# Shaping a minibinder against a hemerythrin-like protein

The target was a hemerythrin-like domain-containing protein from Eubacteriales.

Target sequence: MIQWEKQYELGIKSIDDQHRRLIEITSDLSVLLTEAAYGEDIYDRMVEIIQALTNYTVYHFKFEEELFEKLNFEFKEKHILEHNNLIAEIEKLDLRAVDEDQITYGKKILKFLITWVFKHISGSDVLYRDLFIENGIA

Starting binder: QFNIFDLLLALFKLMLQVYLMDDDDDEDELEEFMEEFEEIFEEIRRRFGDGDDPEEVEEFMEEAEEMFDDFIEAKKAQ

Computed backbone of the complex, before any changes:
Amino acid sequence: MIQWEKQYELGIKSIDDQHRRLIEITSDLSVLLTEAAYGEDIYDRMVEIIQALTNYTVYHFKFEEELFEKLNFEFKEKHILEHNNLIAEIEKLDLRAVDEDQITYGKKILKFLITWVFKHISGSDVLYRDLFIENGIA
Amino acid sequence: QFNIFDLLLALFKLMLQVYLMDDDDDEDELEEFMEEFEEIFEEIRRRFGDGDDPEEVEEFMEEAEEMFDDFIEAKKAQ
Repeated sequence: MIQWEKQYELGIKSIDDQHRRLIEITSDLSVLLTEAAYGEDIYDRMVEIIQALTNYTVYHFKFEEELFEKLNFEFKEKHILEHNNLIAEIEKLDLRAVDEDQITYGKKILKFLITWVFKHISGSDVLYRDLFIENGIA
Repeated sequence: QFNIFDLLLALFKLMLQVYLMDDDDDEDELEEFMEEFEEIFEEIRRRFGDGDDPEEVEEFMEEAEEMFDDFIEAKKAQ
């Protein structure tokens, strides 16, 4: 389980809390894969975690996009497109189309999700952090 | 203060635990793998800045992913 650290935070509590939540849901998959018994059928639990991540990501992206509109962020159309592309990537995951056992496939999904979440979080600092702070977003 | 590479290291350690858990590995052996990985990660990190440049972050991410894959392959071949 990942320990959330101060140096992961942009300094905007609402955004930082939501980024932390994205990481926590992603970590739930790692816990599932670590704790699953040999031969255990984990399909339904993986689907639940992926659905929870998708639902929270839609919420989180809508939260950011509403702030982009409110503050007339210069690059909002580009970031809305990037948000849509990220959602499309996770929605295309096909948990039933596997040649491998569920644990091995789950490890590949975990790596994909970590890369996916990191790309979003790392992109946020450069593009909107200062704008949001200057406008009192908390 | 904000250090995106520290987050990436933490995420890679999460993956290491999952990828390397599957044998009779004990807690001490996993900890040794984590320390070894962190040393390699930090060697790569020294060639990059502090995370202000998105192109540099993407380039680092690509190198770190390749290093992660190589590290896993090497440990499973033992």

All structures and binding effects described here were computed; none were measured.

## Helix 1 and the surface around target F118

Trial 1 made I4->P + F12->L + Y19->H + M61->F in the binder. I4 had touched target F118, I121 and S122, Y19 had hydrogen-bonded to target K107's backbone, and M61 had met target T115 and F118; F12 had no steady partner. Due to these substitutions, the predicted interaction was reinforced, and all were carried forward. P4 kept only target F118 and H19 lost the hydrogen bond, but F61 added target K119 and binder F2 spread onto target I121, S122 and V126. Broader aromatic packing may have outweighed the losses.

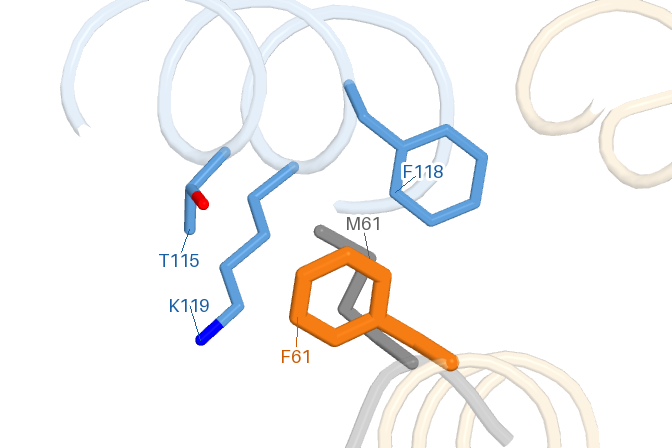
M61->F beside target T115, F118 and K119, with the old side chain gray, the new one orange and target residues blue. In every panel, a dashed line is a polar contact in that particular model; the text counts only contacts that most of the models share.

Trial 2 tried L11->W + E58->Q. Binder L11 had rested on target I114 and F118, while E58 had no steady contact. Predicted affinity went down sharply. W11 hydrogen-bonded to target T115, but the binder shifted and its N3 lost a backbone hydrogen bond to target Q7. The indole was probably too bulky for the original fit.

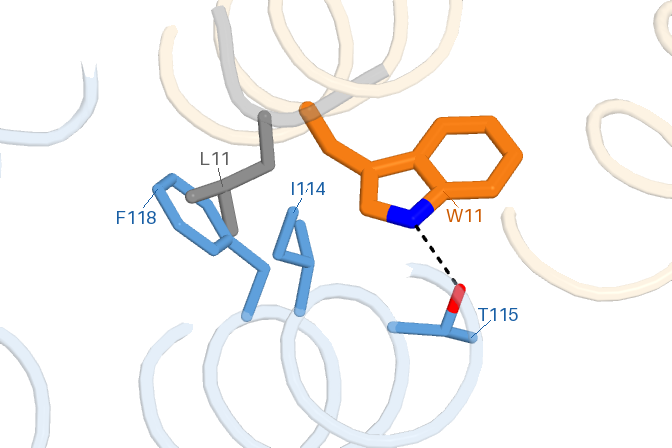
L11->W near target I114, T115 and F118, with the old binder overlaid on the new pose.

Trial 3 tested P4->L + H19->Q, at residues touching target F118 and K107, respectively. The variant's modelled affinity decreased greatly. L4 reached target S122 in a shifted pose, but binder F2 lost target I121 and S122, and Q19 only grazed target K107. Leucine may have competed with F2 for space.

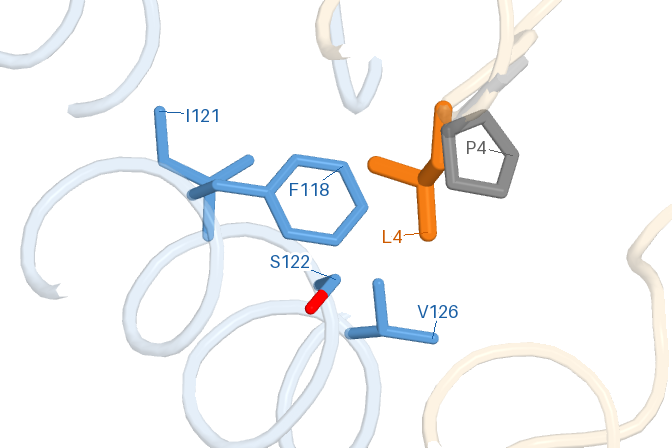
P4->L beside target F118, I121, S122 and V126.

Trial 4 combined A10->P + L11->N + H19->K + E65->K. In order, the old residues had touched target I2 and Y8, I114 and F118, K107, and K111, the last through a salt bridge. Computed against the running best, the outcome was strongly negative for binding, with no reliable placement of the binder. Proline could have kinked the helix, asparagine removed nonpolar packing, and both lysines would have faced like charges.

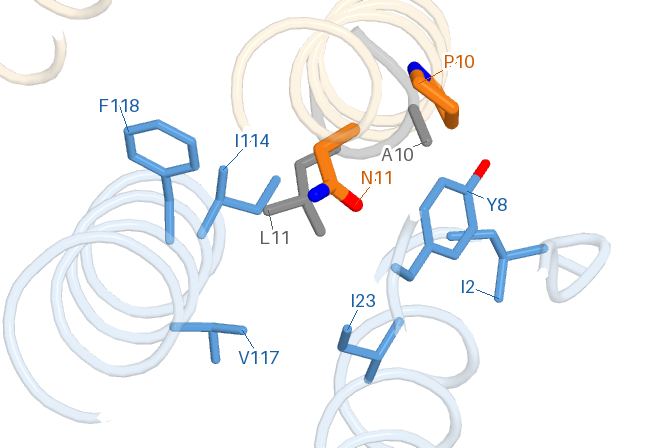
A10->P + L11->N overlaid on the earlier pose, near target I2, Y8, I114 and F118.

## Around target K107, K111 and I114

Trial 5 made M15->L + D24->G. Binder M15 had lain against target L110, K111 and I114; D24 sat in a loop without a steady partner. The variant was predicted to bind better and became the running best. L15 kept the same neighbors, binder D22 gained target I103, and binder K76 no longer sat near the like-charged target K107. Leucine may have filled the site at less cost in flexibility, or glycine may have relaxed the loop.

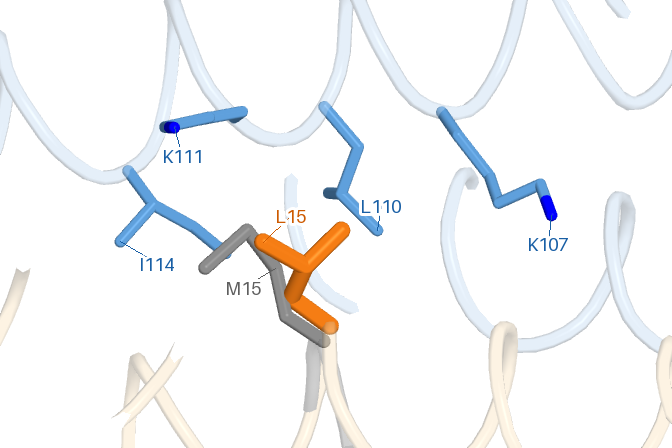
M15->L among target K107, L110, K111 and I114.

Trial 6 introduced F2->H + L8->S + L15->F + E65->D. Binder F2 had nestled among target Y8, E9, L10, I121, S122 and V126. L8 had touched target F118, L15 the patch around target L110, and E65 target K111. Due to these changes, the modelled interaction was severely undermined. No dependable pose emerged, perhaps because two nonpolar contacts turned polar while position 15 grew.

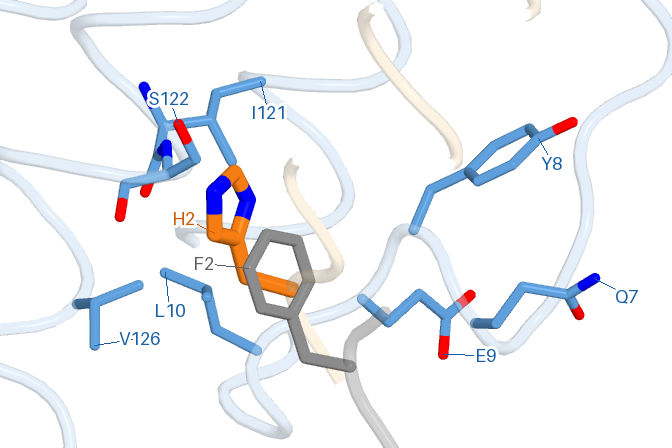
F2->H overlaid on the earlier pose, near target Y8, L10, I121 and V126.

Trial 7 paired L15->E + V18->L. Binder L15 had contacted target L110, K111 and I114, and V18 target S30, L33 and K107. Predicted affinity fell steeply, and the binder could not be placed with confidence. Despite the nearby lysines, glutamate probably suited this largely nonpolar site poorly, and the larger L18 may have added crowding.

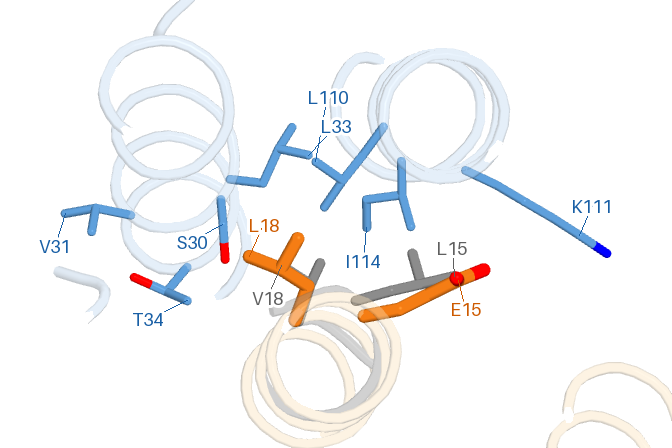
L15->E + V18->L overlaid on the earlier pose, near target S30, L33, L110 and I114.

Trial 8 tested L11->R + D69->Y. Binder L11 had touched target I23, I114 and F118, and D69 had formed a salt bridge with target K111. The variant's expected affinity decreased greatly. In a different pose, R11 paired with target D125 and bonded to the backbones of target Y8 and I121, while Y69 only brushed the surface. Satisfying the arginine's charge may have required abandoning the original fit.

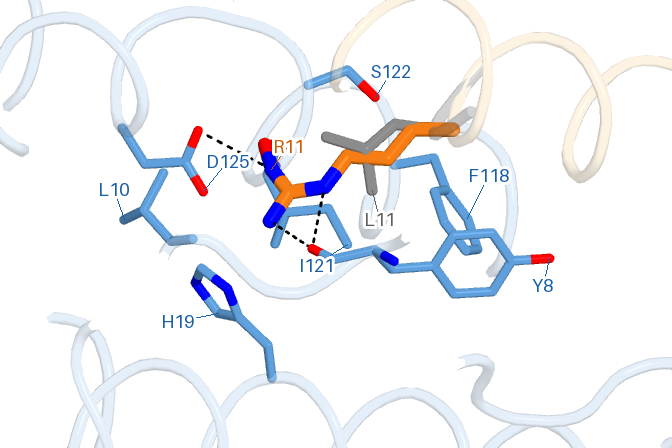
L11->R near target Y8, I121 and D125, with the old binder overlaid on the new pose.

Trial 9 made F2->V + Q17->E + H19->E + E65->Q. Binder F2 had spanned the site between target Y8 and V126, Q17 had grazed target T34, and H19 and E65 had met target K107 and K111, respectively. Against the running best, the computed outcome was strongly negative. E19 took over the salt bridge to target K111 and E17 bonded to target M1's backbone, but V2 reached only target L10. The new polar contacts apparently could not replace the ring's packing.

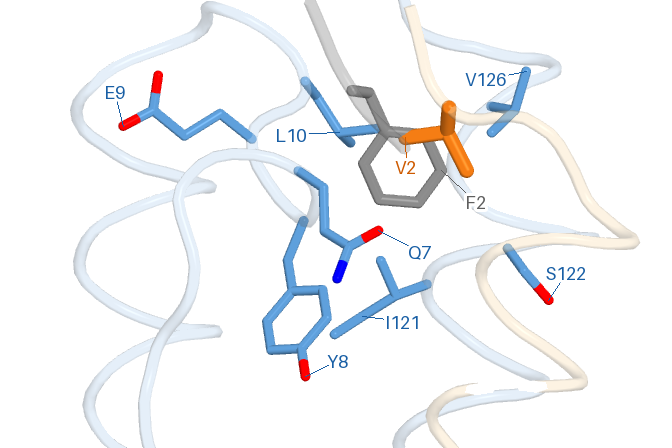
F2->V beside target Y8, E9, L10, I121 and S122.

## Helix 3 and the ends of helix 1

Trial 10 combined P4->D + L14->E + F61->G + E65->L. Binder P4 had touched target F118; L14, target S27 and S30; F61, target T115, F118 and K119; and E65, target K111. The variant was predicted to bind worse. E14 hydrogen-bonded to target M1, I2, S27 and S30, but D4 approached the like-charged target D125, G61 scarcely made contact, and L65 could form no salt bridge. Those costs probably exceeded the gain.

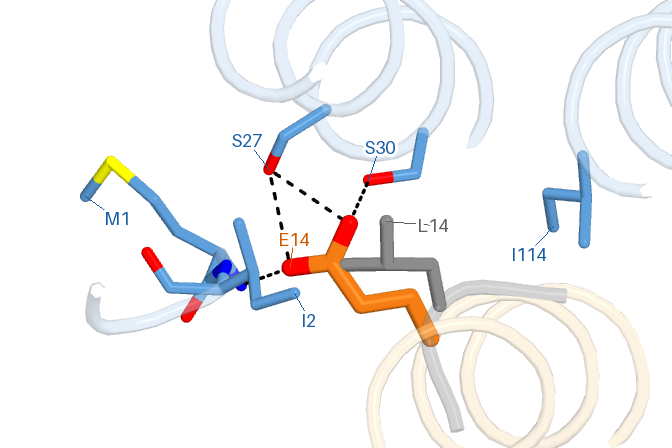
L14->E among target M1, I2, S27, S30 and I114.

Trial 11 tried V57->F + F61->R, at two helix 3 residues that had both covered target F118. With this pair, the predicted interaction was badly undermined. The pose shifted and neither new side chain held a steady contact, suggesting that added bulk, charge or both disrupted the cluster around that ring.

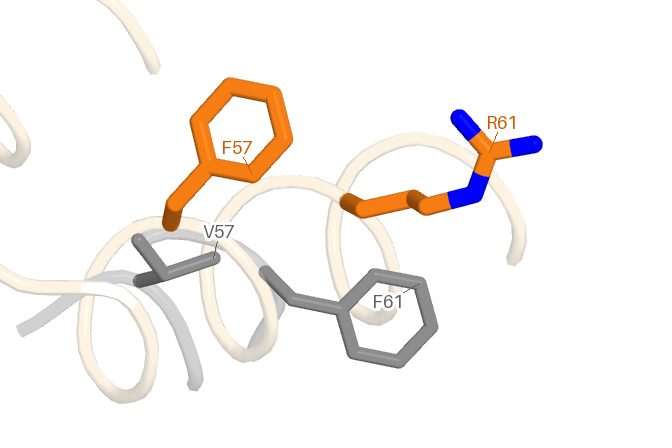
V57->F + F61->R, with the old binder overlaid on the new pose and no target residue near enough to draw.

Trial 12 made M21->V + L30->R. Binder M21 had touched target T34 and Y38; L30, in helix 2, had no steady contact. Predicted affinity went up, and both substitutions were kept. V21 added target A37 and R30 brushed target Y38, although binder E65 lost its salt bridge. Compact valine may have seated the end of helix 1 more snugly, but its effect was not separated from arginine's.

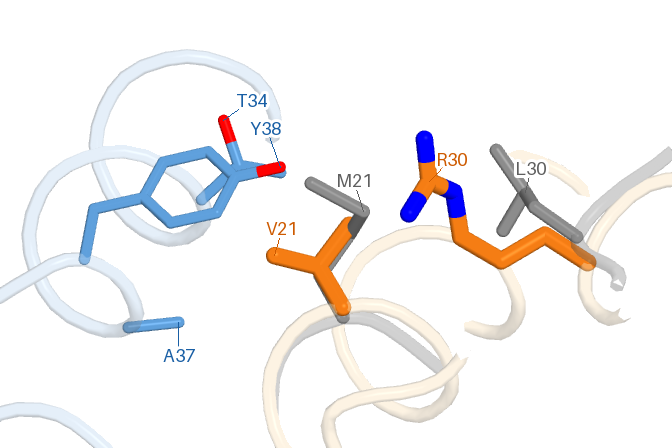
M21->V + L30->R beside target T34, A37 and Y38.

## Helix 1 between target S30 and F118

Trial 13 tested L14->N + H19->Y. Binder L14 had lain against target I2, T26, S27 and S30, and H19 against target K107. The variant's computed affinity decreased sharply. Y19 kept its partner, whereas N14 hydrogen-bonded to target S30 but lost T26 and S27. That bond was probably a poor trade for leucine's packing.

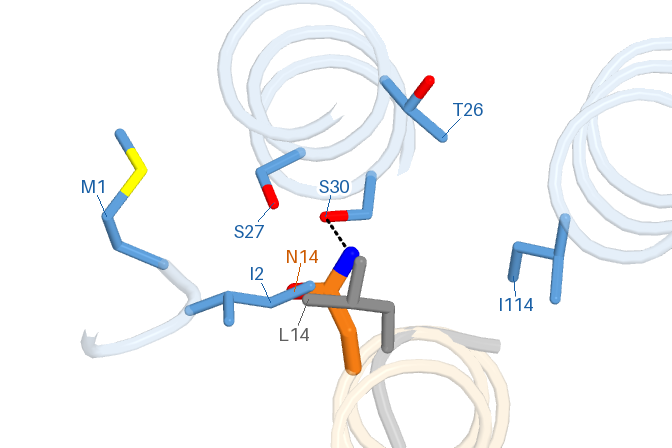
L14->N near target I2, T26, S27 and S30.

Trial 14 paired L8->N + E58->Q. Binder L8 had touched target F118, and E58 by now formed a salt bridge with target K119. Computed against the running best, the result was very unfavorable for binding. Neither replacement held a contact, the pose moved, and binder F2 lost part of its site. Either original residue may have helped hold the binder in register.

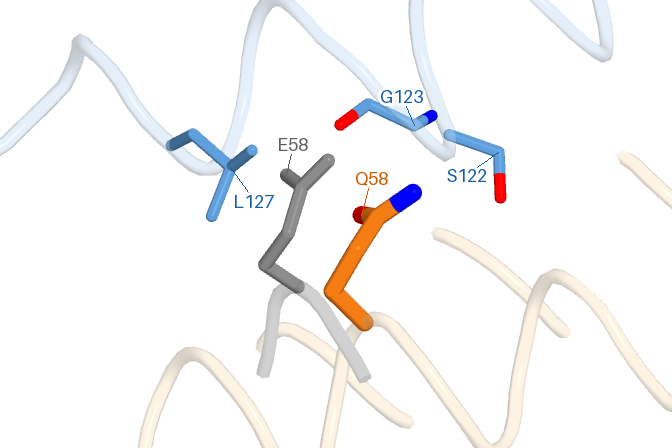
E58->Q near target S122, G123 and L127, with the old binder overlaid on the new pose.

Trial 15 introduced L11->R + L14->S + V21->D + D69->E. Binder L11 had met target I114 and F118, L14 the patch around target S27, V21 that around target A37, and D69 target K111. The variant was expected to bind far worse, and no trustworthy pose was found. Making three nonpolar positions polar or charged probably dismantled the binding face of helix 1.

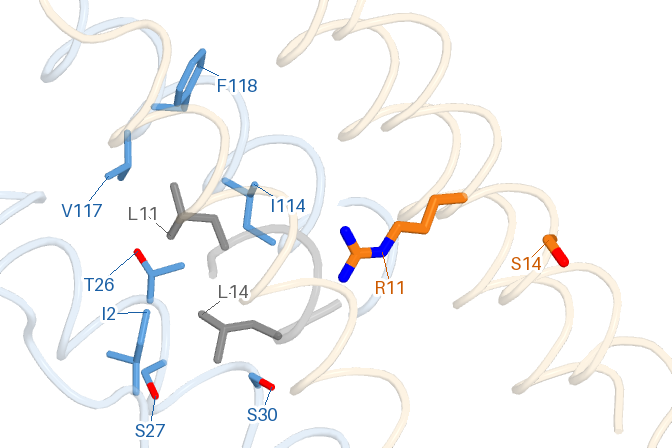
L11->R + L14->S overlaid on the earlier pose, near target S27, S30, I114 and F118.

Trial 16 made L15->I + V21->L. Binder L15 had touched target K107, L110 and K111, and V21 target T34, A37 and Y38. Due to these substitutions, the modelled interaction was greatly weakened. I15 traded target K107 for I114, L21 lost target Y38, and binder H19 also left target K107. Side-chain shape may have mattered, though these modest contact changes did not explain so large a drop.

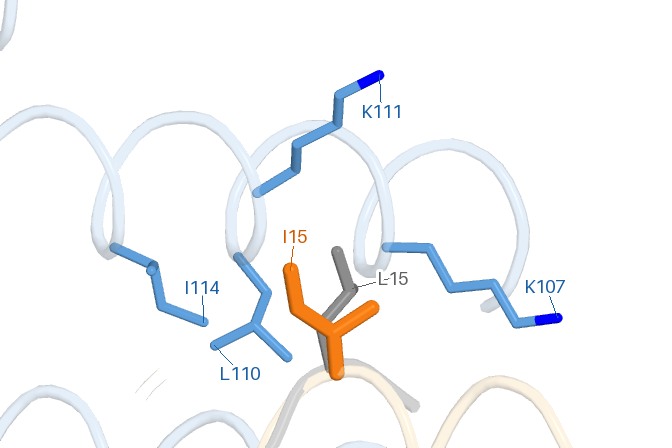
L15->I among target K107, L110, K111 and I114.

Trial 17 tried F2->K + L14->Y. Binder F2 had contacted target Y8, E9, L10, I121, S122 and D125, and L14 the patch around target S27. Predicted affinity dropped steeply, leaving the pose uncertain. Lysine probably could not mimic the flat ring, even with acidic neighbors, and tyrosine may have been too large.

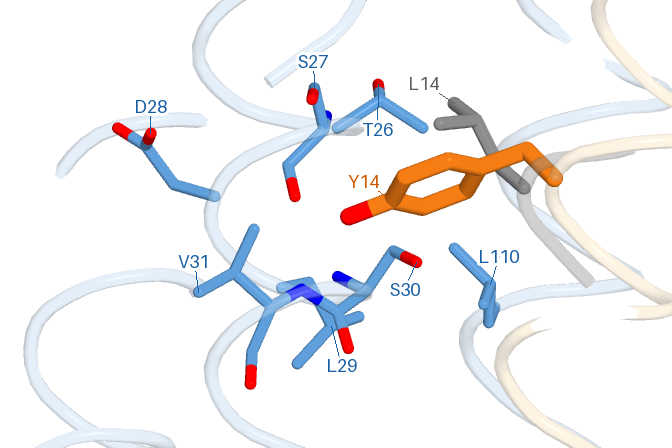
L14->Y overlaid on the earlier pose, near target T26, S27, S30 and L110.

Trial 18 tested D6->Y + L14->T. Binder D6 had hydrogen-bonded to target Q7, and L14 had touched target I2, T26, S27 and S30. The variant's predicted affinity decreased. Y6 still met target Q7 but without the bond, and T14 reached only target I2. Either loss could have been responsible.

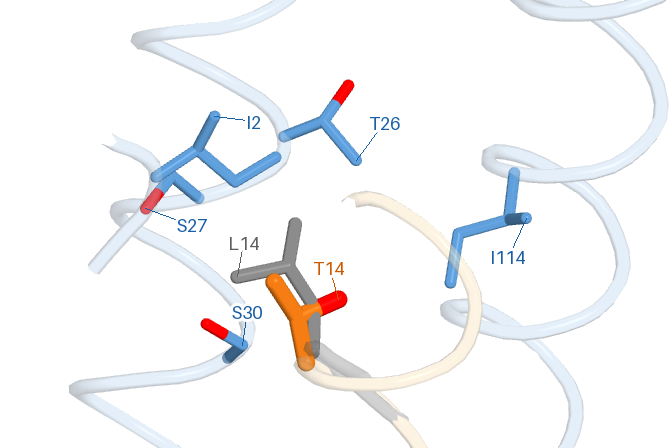
L14->T beside target I2, T26, S27 and S30.

Trial 19 made L14->F + D22->E. Binder L14 had occupied that same patch, while D22 had touched target I103 and formed a salt bridge with target K107. Against the running best, the computed outcome was strongly negative, with no convincing pose. The ring may have overfilled leucine's site, and the longer acid may have strained the charge pairing.

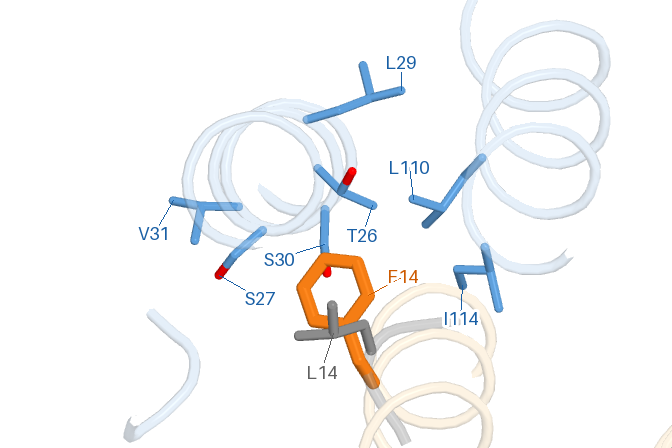
L14->F overlaid on the earlier pose, near target T26, S27, S30 and L110.

## The interface as a whole

The best design came from trial 12 and carried I4->P + F12->L + M15->L + Y19->H + M21->V + D24->G + L30->R + M61->F. It was predicted to bind far better than the start, with a confidently modelled interface.

Final binder: QFNPFDLLLALLKLLLQVHLVDDGDDEDEREEFMEEFEEIFEEIRRRFGDGDDPEEVEEFFEEAEEMFDDFIEAKKAQ

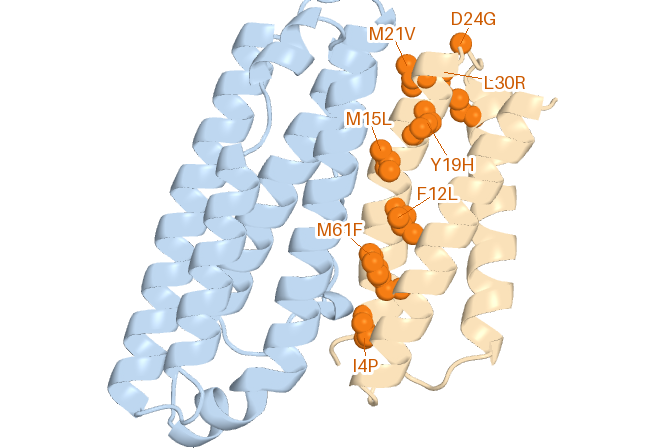
The final complex, with the target pale blue, the binder pale orange and side chains that differ from the start as orange spheres.

Because substitutions always came in groups, preferences at single positions remained inferences. The predictions favored a closely fitted nonpolar face, with binder P4, L7, L8, L11, V57 and F61 surrounding target F118, and a phenylalanine at binder position 2 between target Y8, L10 and I121. Farther along helix 1, they favored leucines at 14 and 15, against target S27 and L110, and compact valines at 18 and 21, against target L33 and A37.

At the rim, the favored design used polar groups: binder N3 and D6 hydrogen-bonded to target Q7, and the acidic D22, D69 and E58 paired with target K107, K111 and K119, respectively. The predictions disfavored variants with polar or charged residues on the nonpolar face, aromatic rings at binder positions 11, 14, 15 or 57, a proline in the middle of helix 1, or lysines facing the target's own. New hydrogen bonds and salt bridges did not rescue designs that gave up their packing.